The target is a flavodoxin from Acuticoccus.

Target sequence: MRNLLVVYFSETGHTARAARDVALRLGGDLDRIVPLMPQKSSPLAKAFAALMGREELVHNPARNPSEYAVVVIASPVWAGRLPPPVRGYLGKVKGRLGAVAFLVTCGGGGTRAAFRCMRDAAGRPPIAQVTITDADRRSGMDAGKLATFADMLREERAAA

Starting minibinder: SLEELRRELDRLFEEMLERIRRIQRGEPDEDFGGPNPGPGVAFAQATPEDFEELRRLHEEFARERLREAQQ

This is the structural model for those sequences.
Amino acid sequence: MRNLLVVYFSETGHTARAARDVALRLGGDLDRIVPLMPQKSSPLAKAFAALMGREELVHNPARNPSEYAVVVIASPVWAGRLPPPVRGYLGKVKGRLGAVAFLVTCGGGGTRAAFRCMRDAAGRPPIAQVTITDADRRSGMDAGKLATFADMLREERAAA
Amino acid sequence: SLEELRRELDRLFEEMLERIRRIQRGEPDEDFGGPNPGPGVAFAQATPEDFEELRRLHEEFARERLREAQQ
């Protein structure tokens, strides 16, 4: 049983950078969510799909999440919801996840609905969660927030 | 029924449109997040033409759901 997997979806690189940071701090593996049929949808169409709760088909994971004690799901927030590829991933692996944690990136505003979506899609509550905003990145506060998140995961692994 | 299913899908869509209009007015919405949540920026700046596109997307989505319900 491996200790940590960070699974992420990222279009602009912000979520990928946060995911890599956490994986580096904790010595975890990374796996990128890859849509099976990548689409060059307009921002409007993407927002609509996220709001309507659509799922997109994704490639089989490169890493099997059932082999990990903790799986971090790292995702941007689209229109207060999850991107369809993230829903597609979680639907594909639902029931195969041990402990989960959530990392979301967003421009600003509330993330309550996004975390609710993630909990429902993963089928279990997270052991830790963190939000990284654009303002956090601009000010450098993201590093401290990611460090605290990593410390929480480290503590949960030790207690398990 | 399929008719009831279609009405329900349409109602949810109209609720979504109203939430988007609230965002355009600068009103906070705990379920939508802030003014720049990735693709959501397009909603804050949506034009009448953008709303027409949303209606086309909804129509296609609704037809898909109804086909699936018929099996």

All structures and effects on binding here are computed predictions, untested by experiment.

## Variant 1: Gly38Trp/Glu53Thr

The binder's loop residue Gly38 grazes target Trp78, while Glu53 in helix 3 rests against target Leu44. Swapped into the starting design, the pair is predicted to impair binding and is dropped. The variant cannot be placed reliably on the target. Tryptophan may be too bulky for this loop, but either mutation could be responsible.

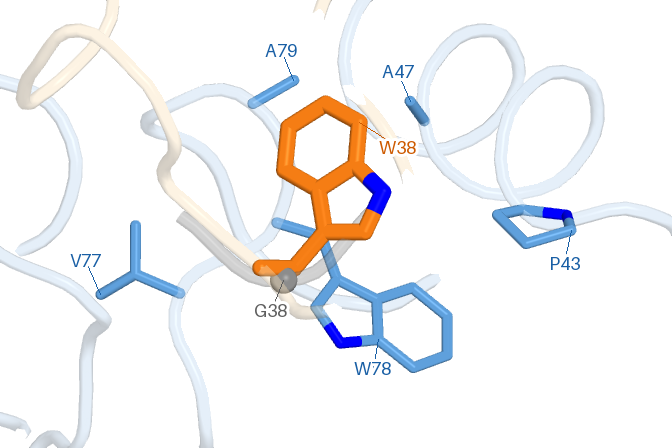
Gly38Trp (old side chain gray, new orange) with target Pro43, Ala47, Val77, Trp78 and Ala79 (blue). The close-ups each come from a single predicted structure, whose polar contacts are dashed; a bond that most other predictions lack is treated as absent in the text.

## Variant 2: His58Phe

His58 in binder helix 3 lies against target Phe48. The predicted effect of His58Phe is favorable, making this the best design so far. Phe58 keeps the same partner, although binder Phe13 loses touch with it. A fully nonpolar ring probably suits that hydrophobic neighbor better than a polar imidazole does.

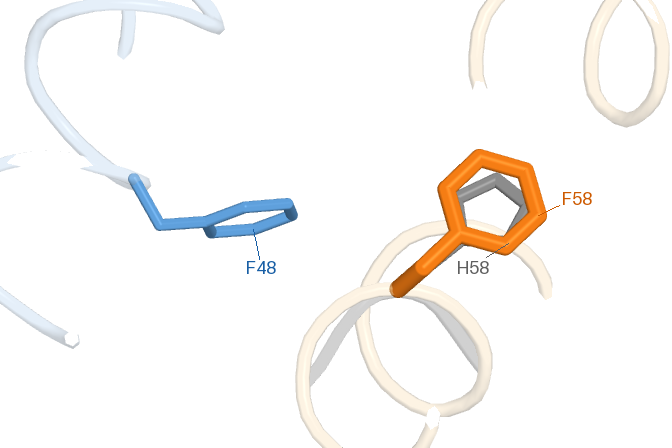
His58Phe beside target Phe48.

## Variant 3: Ala42Met/Phe43Tyr

In binder helix 2, Ala42 touches target Pro43 and Leu44, and Phe43 touches target Leu44, Ala47, Leu51 and Ala79. With both mutations, the binder likely ranks below the best design so far. It shifts position: Met42 retains only target Pro43, and Tyr43 only target Leu44 and Ala47. The larger side chains may not fit the original arrangement.

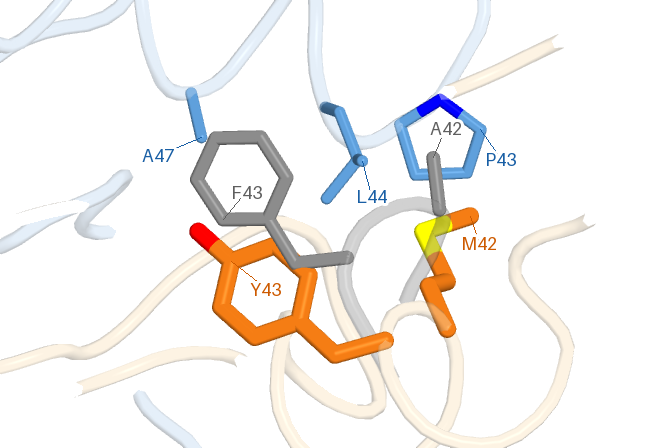
Ala42Met/Phe43Tyr with target Pro43, Leu44 and Ala47, the old binder overlaid on the new pose.

## Variant 4: Phe32Glu/Leu54Phe

Binder loop residue Phe32 brushes target Ala79 and Gly80; Leu54 in helix 3 sits against target Leu44 and Phe48. Together the mutations are predicted to impair binding severely, leaving no dependable binding geometry. A charge beside a nonpolar patch, or crowding at binder position 54, could explain it.

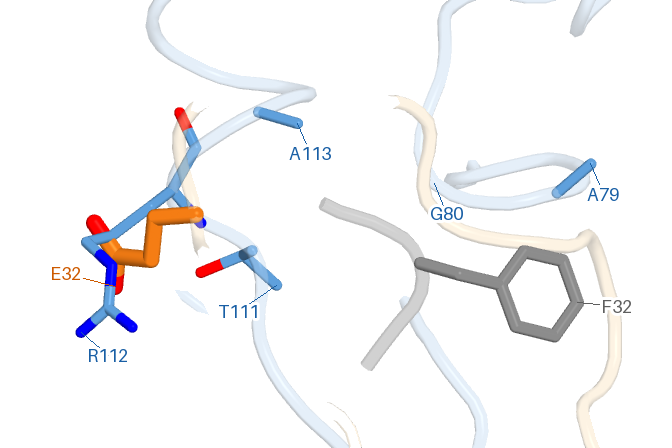
Phe32Glu overlaid on the earlier pose, with target Ala79, Gly80, Thr111, Arg112 and Ala113.

## Variant 5: Phe61His

Phe61 in binder helix 3 contacts target Phe48, Met52 and Arg54. The prediction for Phe61His is essentially no effect, so it is not kept. His61 still meets target Phe48 and Met52 and now hydrogen-bonds to Arg54, perhaps offsetting the loss of hydrophobic character.

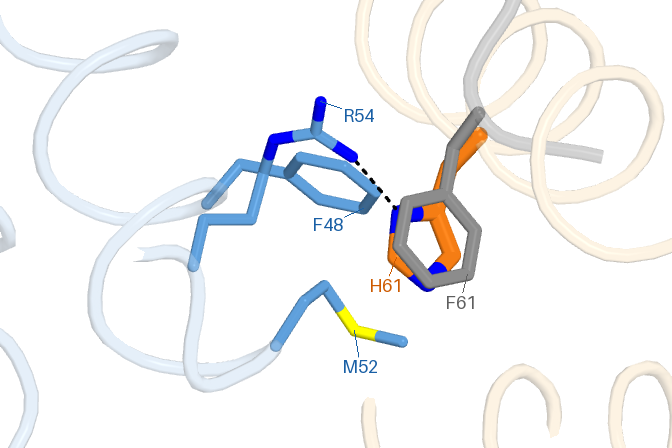
Phe61His with target Phe48, Met52 and Arg54.

## Variant 6: Asp50Ser/Phe58Ile

Along binder helix 3, Asp50 touches target Leu44 and Phe58 touches target Phe48. With both replaced, the binder is expected to rank far below the best design so far. Its placement is uncertain. Branched isoleucine may be a poor substitute for a flat ring, though Asp50Ser could matter too.

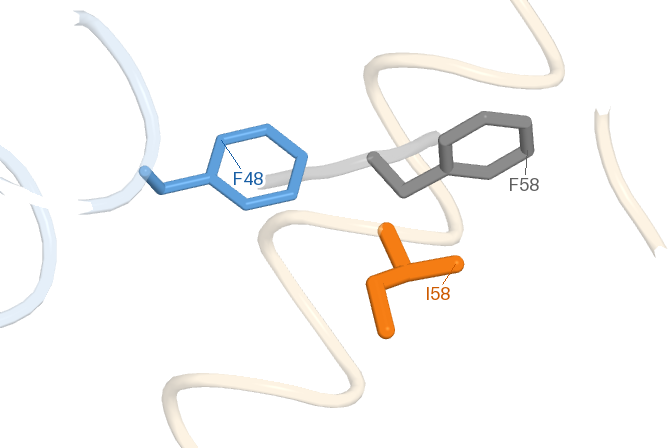
Phe58Ile beside target Phe48.

## Variant 7: Pro37Gly/Pro39Gly

Binder loop residue Pro37 meets target Gly107, and Pro39 in helix 2 nestles among target Pro43, Lys46, Ala47 and Trp78. Swapping in two glycines weakens predicted binding. Neither holds a consistent contact, and binder Glu53 and Phe61 lose target Leu44 and Phe48, respectively. Removing the proline rings probably costs both packing surface and backbone rigidity.

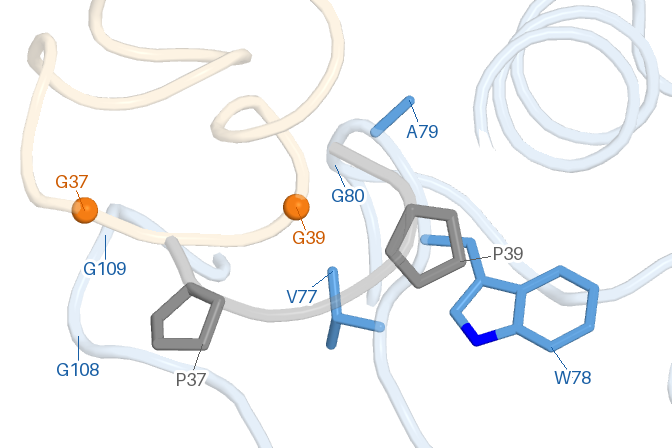
Pro37Gly/Pro39Gly with target Val77 to Gly80, Gly108 and Gly109, the old binder overlaid on the new pose.

## Variant 8: Met16Asp/Phe43Tyr

Met16 in binder helix 1 covers target Phe48 and Leu51; binder Phe43 contacts target Leu44, Ala47, Leu51 and Ala79. The computed effect is unfavorable. Asp16 loses target Phe48 and Tyr43 loses target Leu44, although binder Asn36 gains a hydrogen bond to the backbone of target Gly107. Added polarity seems ill suited to this hydrophobic patch, but neither mutation is tested alone.

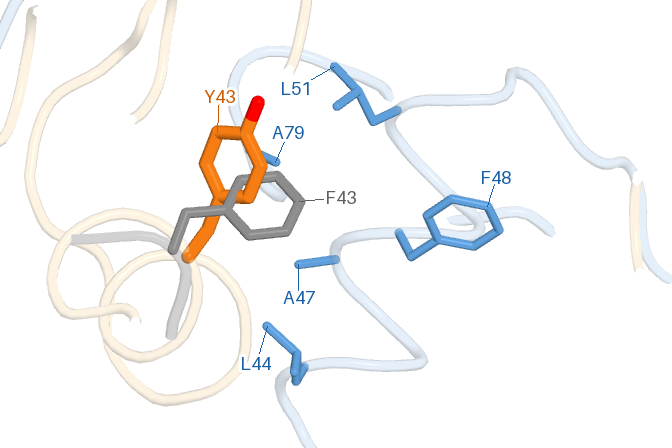
Phe43Tyr with target Leu44, Ala47, Phe48, Leu51 and Ala79.

## Variant 9: Pro37Glu/Leu54Trp

Binder Pro37 touches target Gly107, and binder Leu54 touches target Leu44 and Phe48. With these mutations, the binder likely ranks far below the best design so far. No trustworthy complex emerges. As in variant 4, a large aromatic replaces Leu54, suggesting crowding, though a looser loop could contribute.

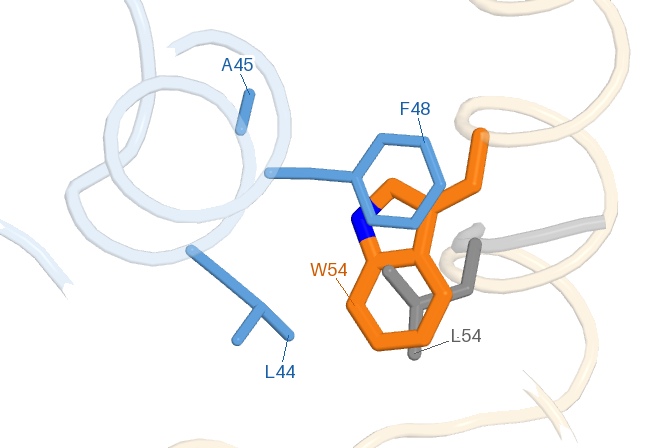
Leu54Trp with target Leu44, Ala45 and Phe48.

## Variant 10: Ala42Ser

Binder Ala42 sits against target Pro43 and Leu44. Swapping in serine is predicted to impair binding. Ser42 only skims target Pro43, and the binder shifts, its Pro39 leaving target Pro43, Lys46 and Ala47 for Pro76 and a backbone hydrogen bond to Trp78. Together with variant 3, this suggests the site needs something both small and nonpolar.

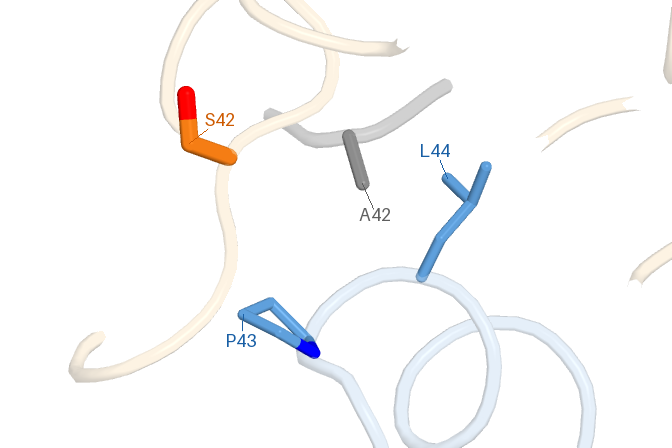
Ala42Ser with target Pro43 and Leu44.

## Variant 11: Pro37Lys/Leu57Asn

Binder Pro37 contacts target Gly107, while Leu57 in helix 3 leans on target Ala45 and Phe48. The predicted effect is strongly unfavorable, and the binding mode is unresolved. A polar amide is plausibly a poor partner for target Phe48, but its effect cannot be separated from losing the proline.

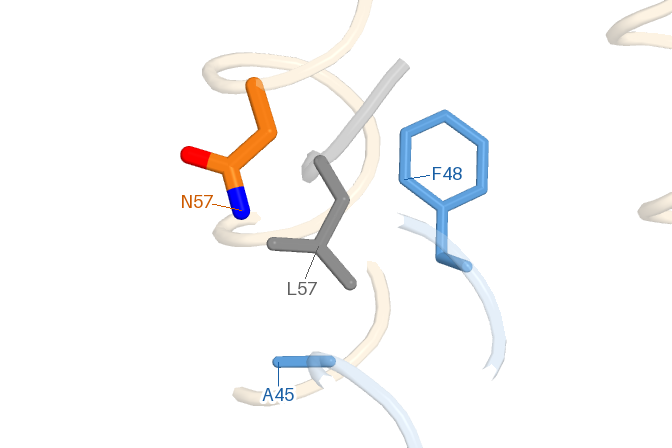
Leu57Asn with target Ala45 and Phe48.

## Variant 12: Glu30His/Pro35Ala

In the binder loop, Glu30 lightly touches target Arg112, and Pro35 grazes target Gly107 and Gly108. With both mutations, the binder likely ranks alongside the best design so far, which stays unchanged. His30 brushes target Gly110 and Ala35 brushes target Gly107. Trading such marginal contacts probably costs little.

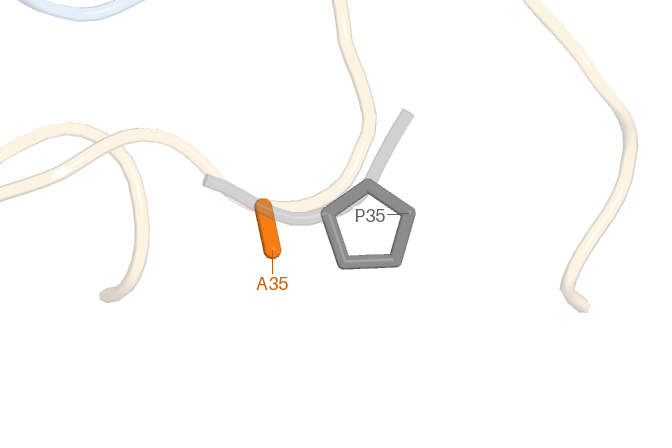
Pro35Ala, with no target residue close enough to draw.

## Variant 13: Asp31Asn/Gly40Ala

Binder loop residue Asp31 touches target Ala113 and hydrogen-bonds through its backbone to target Arg81. Gly40 in binder helix 2 just reaches target Ala47 and Ala79. The double swap sharply impairs predicted binding and yields no reliable placement. Losing a negative charge near arginine, or adding a methyl where space is tight, might be the cause.

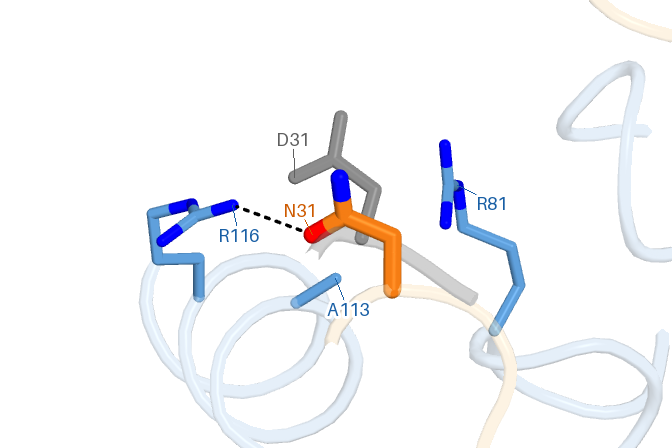
Asp31Asn with target Arg81, Ala113 and Arg116.

## Variant 14: Leu54Trp

Binder Leu54, which contacts target Leu44 and Phe48, now changes alone. The computed effect is strongly unfavorable, again without a credible bound geometry. Tryptophan is therefore damaging even without Pro37Glu. The likely reason is too much bulk, which also fits the phenylalanine in variant 4.

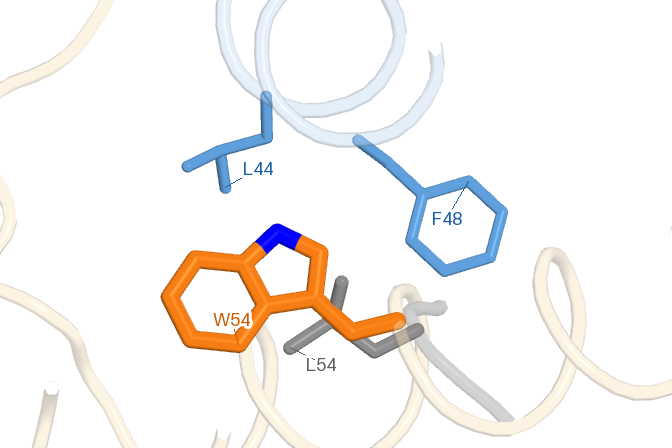
Leu54Trp with target Leu44 and Phe48.

## Variant 15: Leu57Met

Binder Leu57 rests on target Ala45 and Phe48. With Leu57Met, the binder is expected to rank level with the best design so far, so leucine stays. Met57 keeps both partners and adds target Leu44. A flexible hydrophobe of similar size seems acceptable, but the extra contact brings no evident gain.

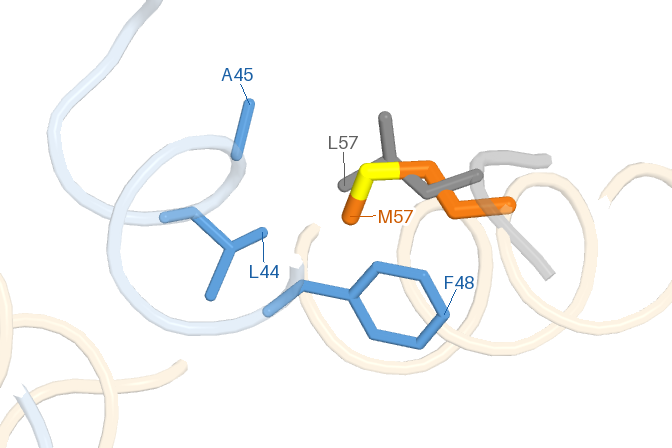
Leu57Met with target Leu44, Ala45 and Phe48.

## Variant 16: Leu12Glu/Arg19Thr

In binder helix 1, Leu12 touches target Met52, and Arg19 lies near the likewise positive target Arg81. The pair is predicted to boost binding and is carried forward. Glu12 still meets target Met52, while Thr19 has no persistent contact. Relief of charge repulsion is a plausible explanation, though neither mutation is isolated.

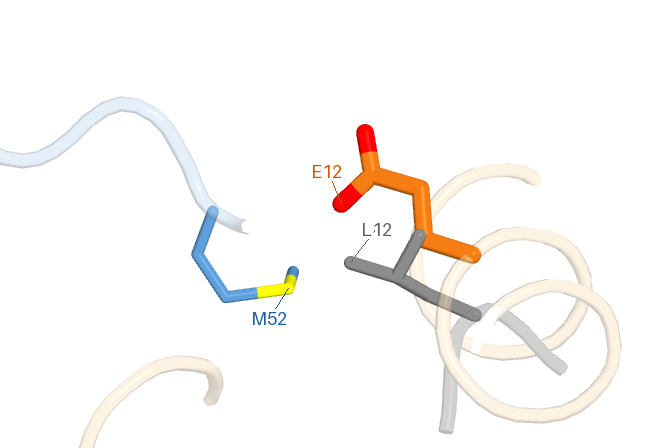
Leu12Glu beside target Met52.

## Variant 17: Glu12Met/Glu30Tyr

In the best design so far, Glu12 contacts target Met52 and Glu30 forms a salt bridge with target Arg112. The predicted effect of replacing both is favorable, and they are adopted together. Met12 only grazes target Met52 and Tyr30 has no stable partner, so their own contacts don't explain the gain. It may be indirect: binder Asp29 takes over the salt bridge, Met16 reaches target Met52 and Pro35 reaches target Arg138, although Asp31 loses target Ala113.

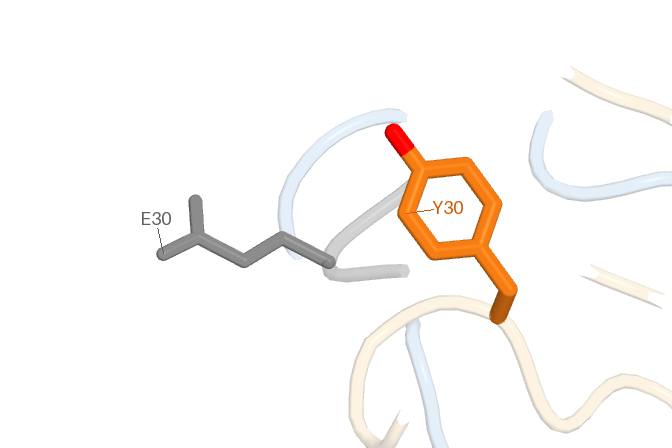
Glu30Tyr, the old binder overlaid on the new pose, with no target residue close enough to draw.

## Variant 18: Phe61His

In the updated binder, Phe61 still contacts target Phe48, Met52 and Arg54. With Phe61His, the binder likely ranks below the best design so far. His61 keeps target Met52 and hydrogen-bonds to Arg54, but this time loses Phe48. Binder Met16, Pro35 and Asn36 also lose interactions with target Met52, Arg138 and Asp134, respectively. These losses may explain why a mutation that is neutral in variant 5 hurts in this background.

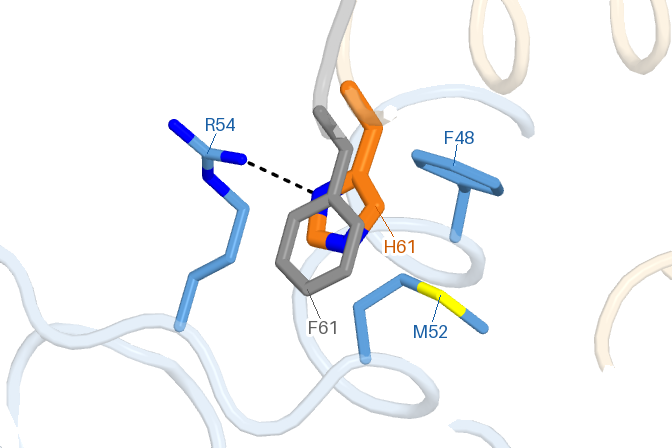
Phe61His with target Phe48, Met52 and Arg54.

## The final design and what the target favors

The overall best is variant 17, carrying Leu12Met/Arg19Thr/Glu30Tyr/His58Phe relative to the start. It is predicted to bind far better than the starting design, with a confidently modeled interface.

Final sequence: SLEELRRELDRMFEEMLETIRRIQRGEPDYDFGGPNPGPGVAFAQATPEDFEELRRLFEEFARERLREAQQ

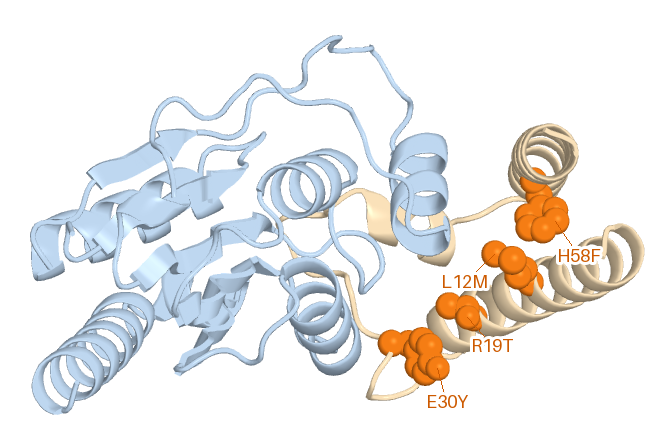
The final complex, with the target pale blue, the binder pale orange and side chains that differ from the start as orange spheres.

The predictions favor a closely fitted nonpolar surface over target Leu44, Ala47, Phe48, Leu51 and Met52. Binder Met16, Phe43, Leu54, Leu57, Phe58 and Phe61 supply it, all converging on target Phe48. On the binder, phenylalanine is preferred to histidine at 58 and, in the final background, at 61. Position 54 favors leucine over a large aromatic, while 57 accepts leucine or methionine. Near target Pro43, the preference is for a small, nonpolar binder Ala42 and probably a rigid Pro39.

Around this core, binder Asp29 and Glu64 form salt bridges with target Arg112 and Arg54, and the backbones of binder Gly33 and Asn36 hydrogen-bond to target Gly108 and Asp134, though no variant mutates these four positions.

The clearest things to avoid in the binder are tryptophan at 54 and serine at 42. Paired mutations argue more tentatively against polar replacements at 16, 43 and 57, losing the prolines at 37 and 39, changing Asp31 and Gly40 together, and placing a positive charge near target Arg81.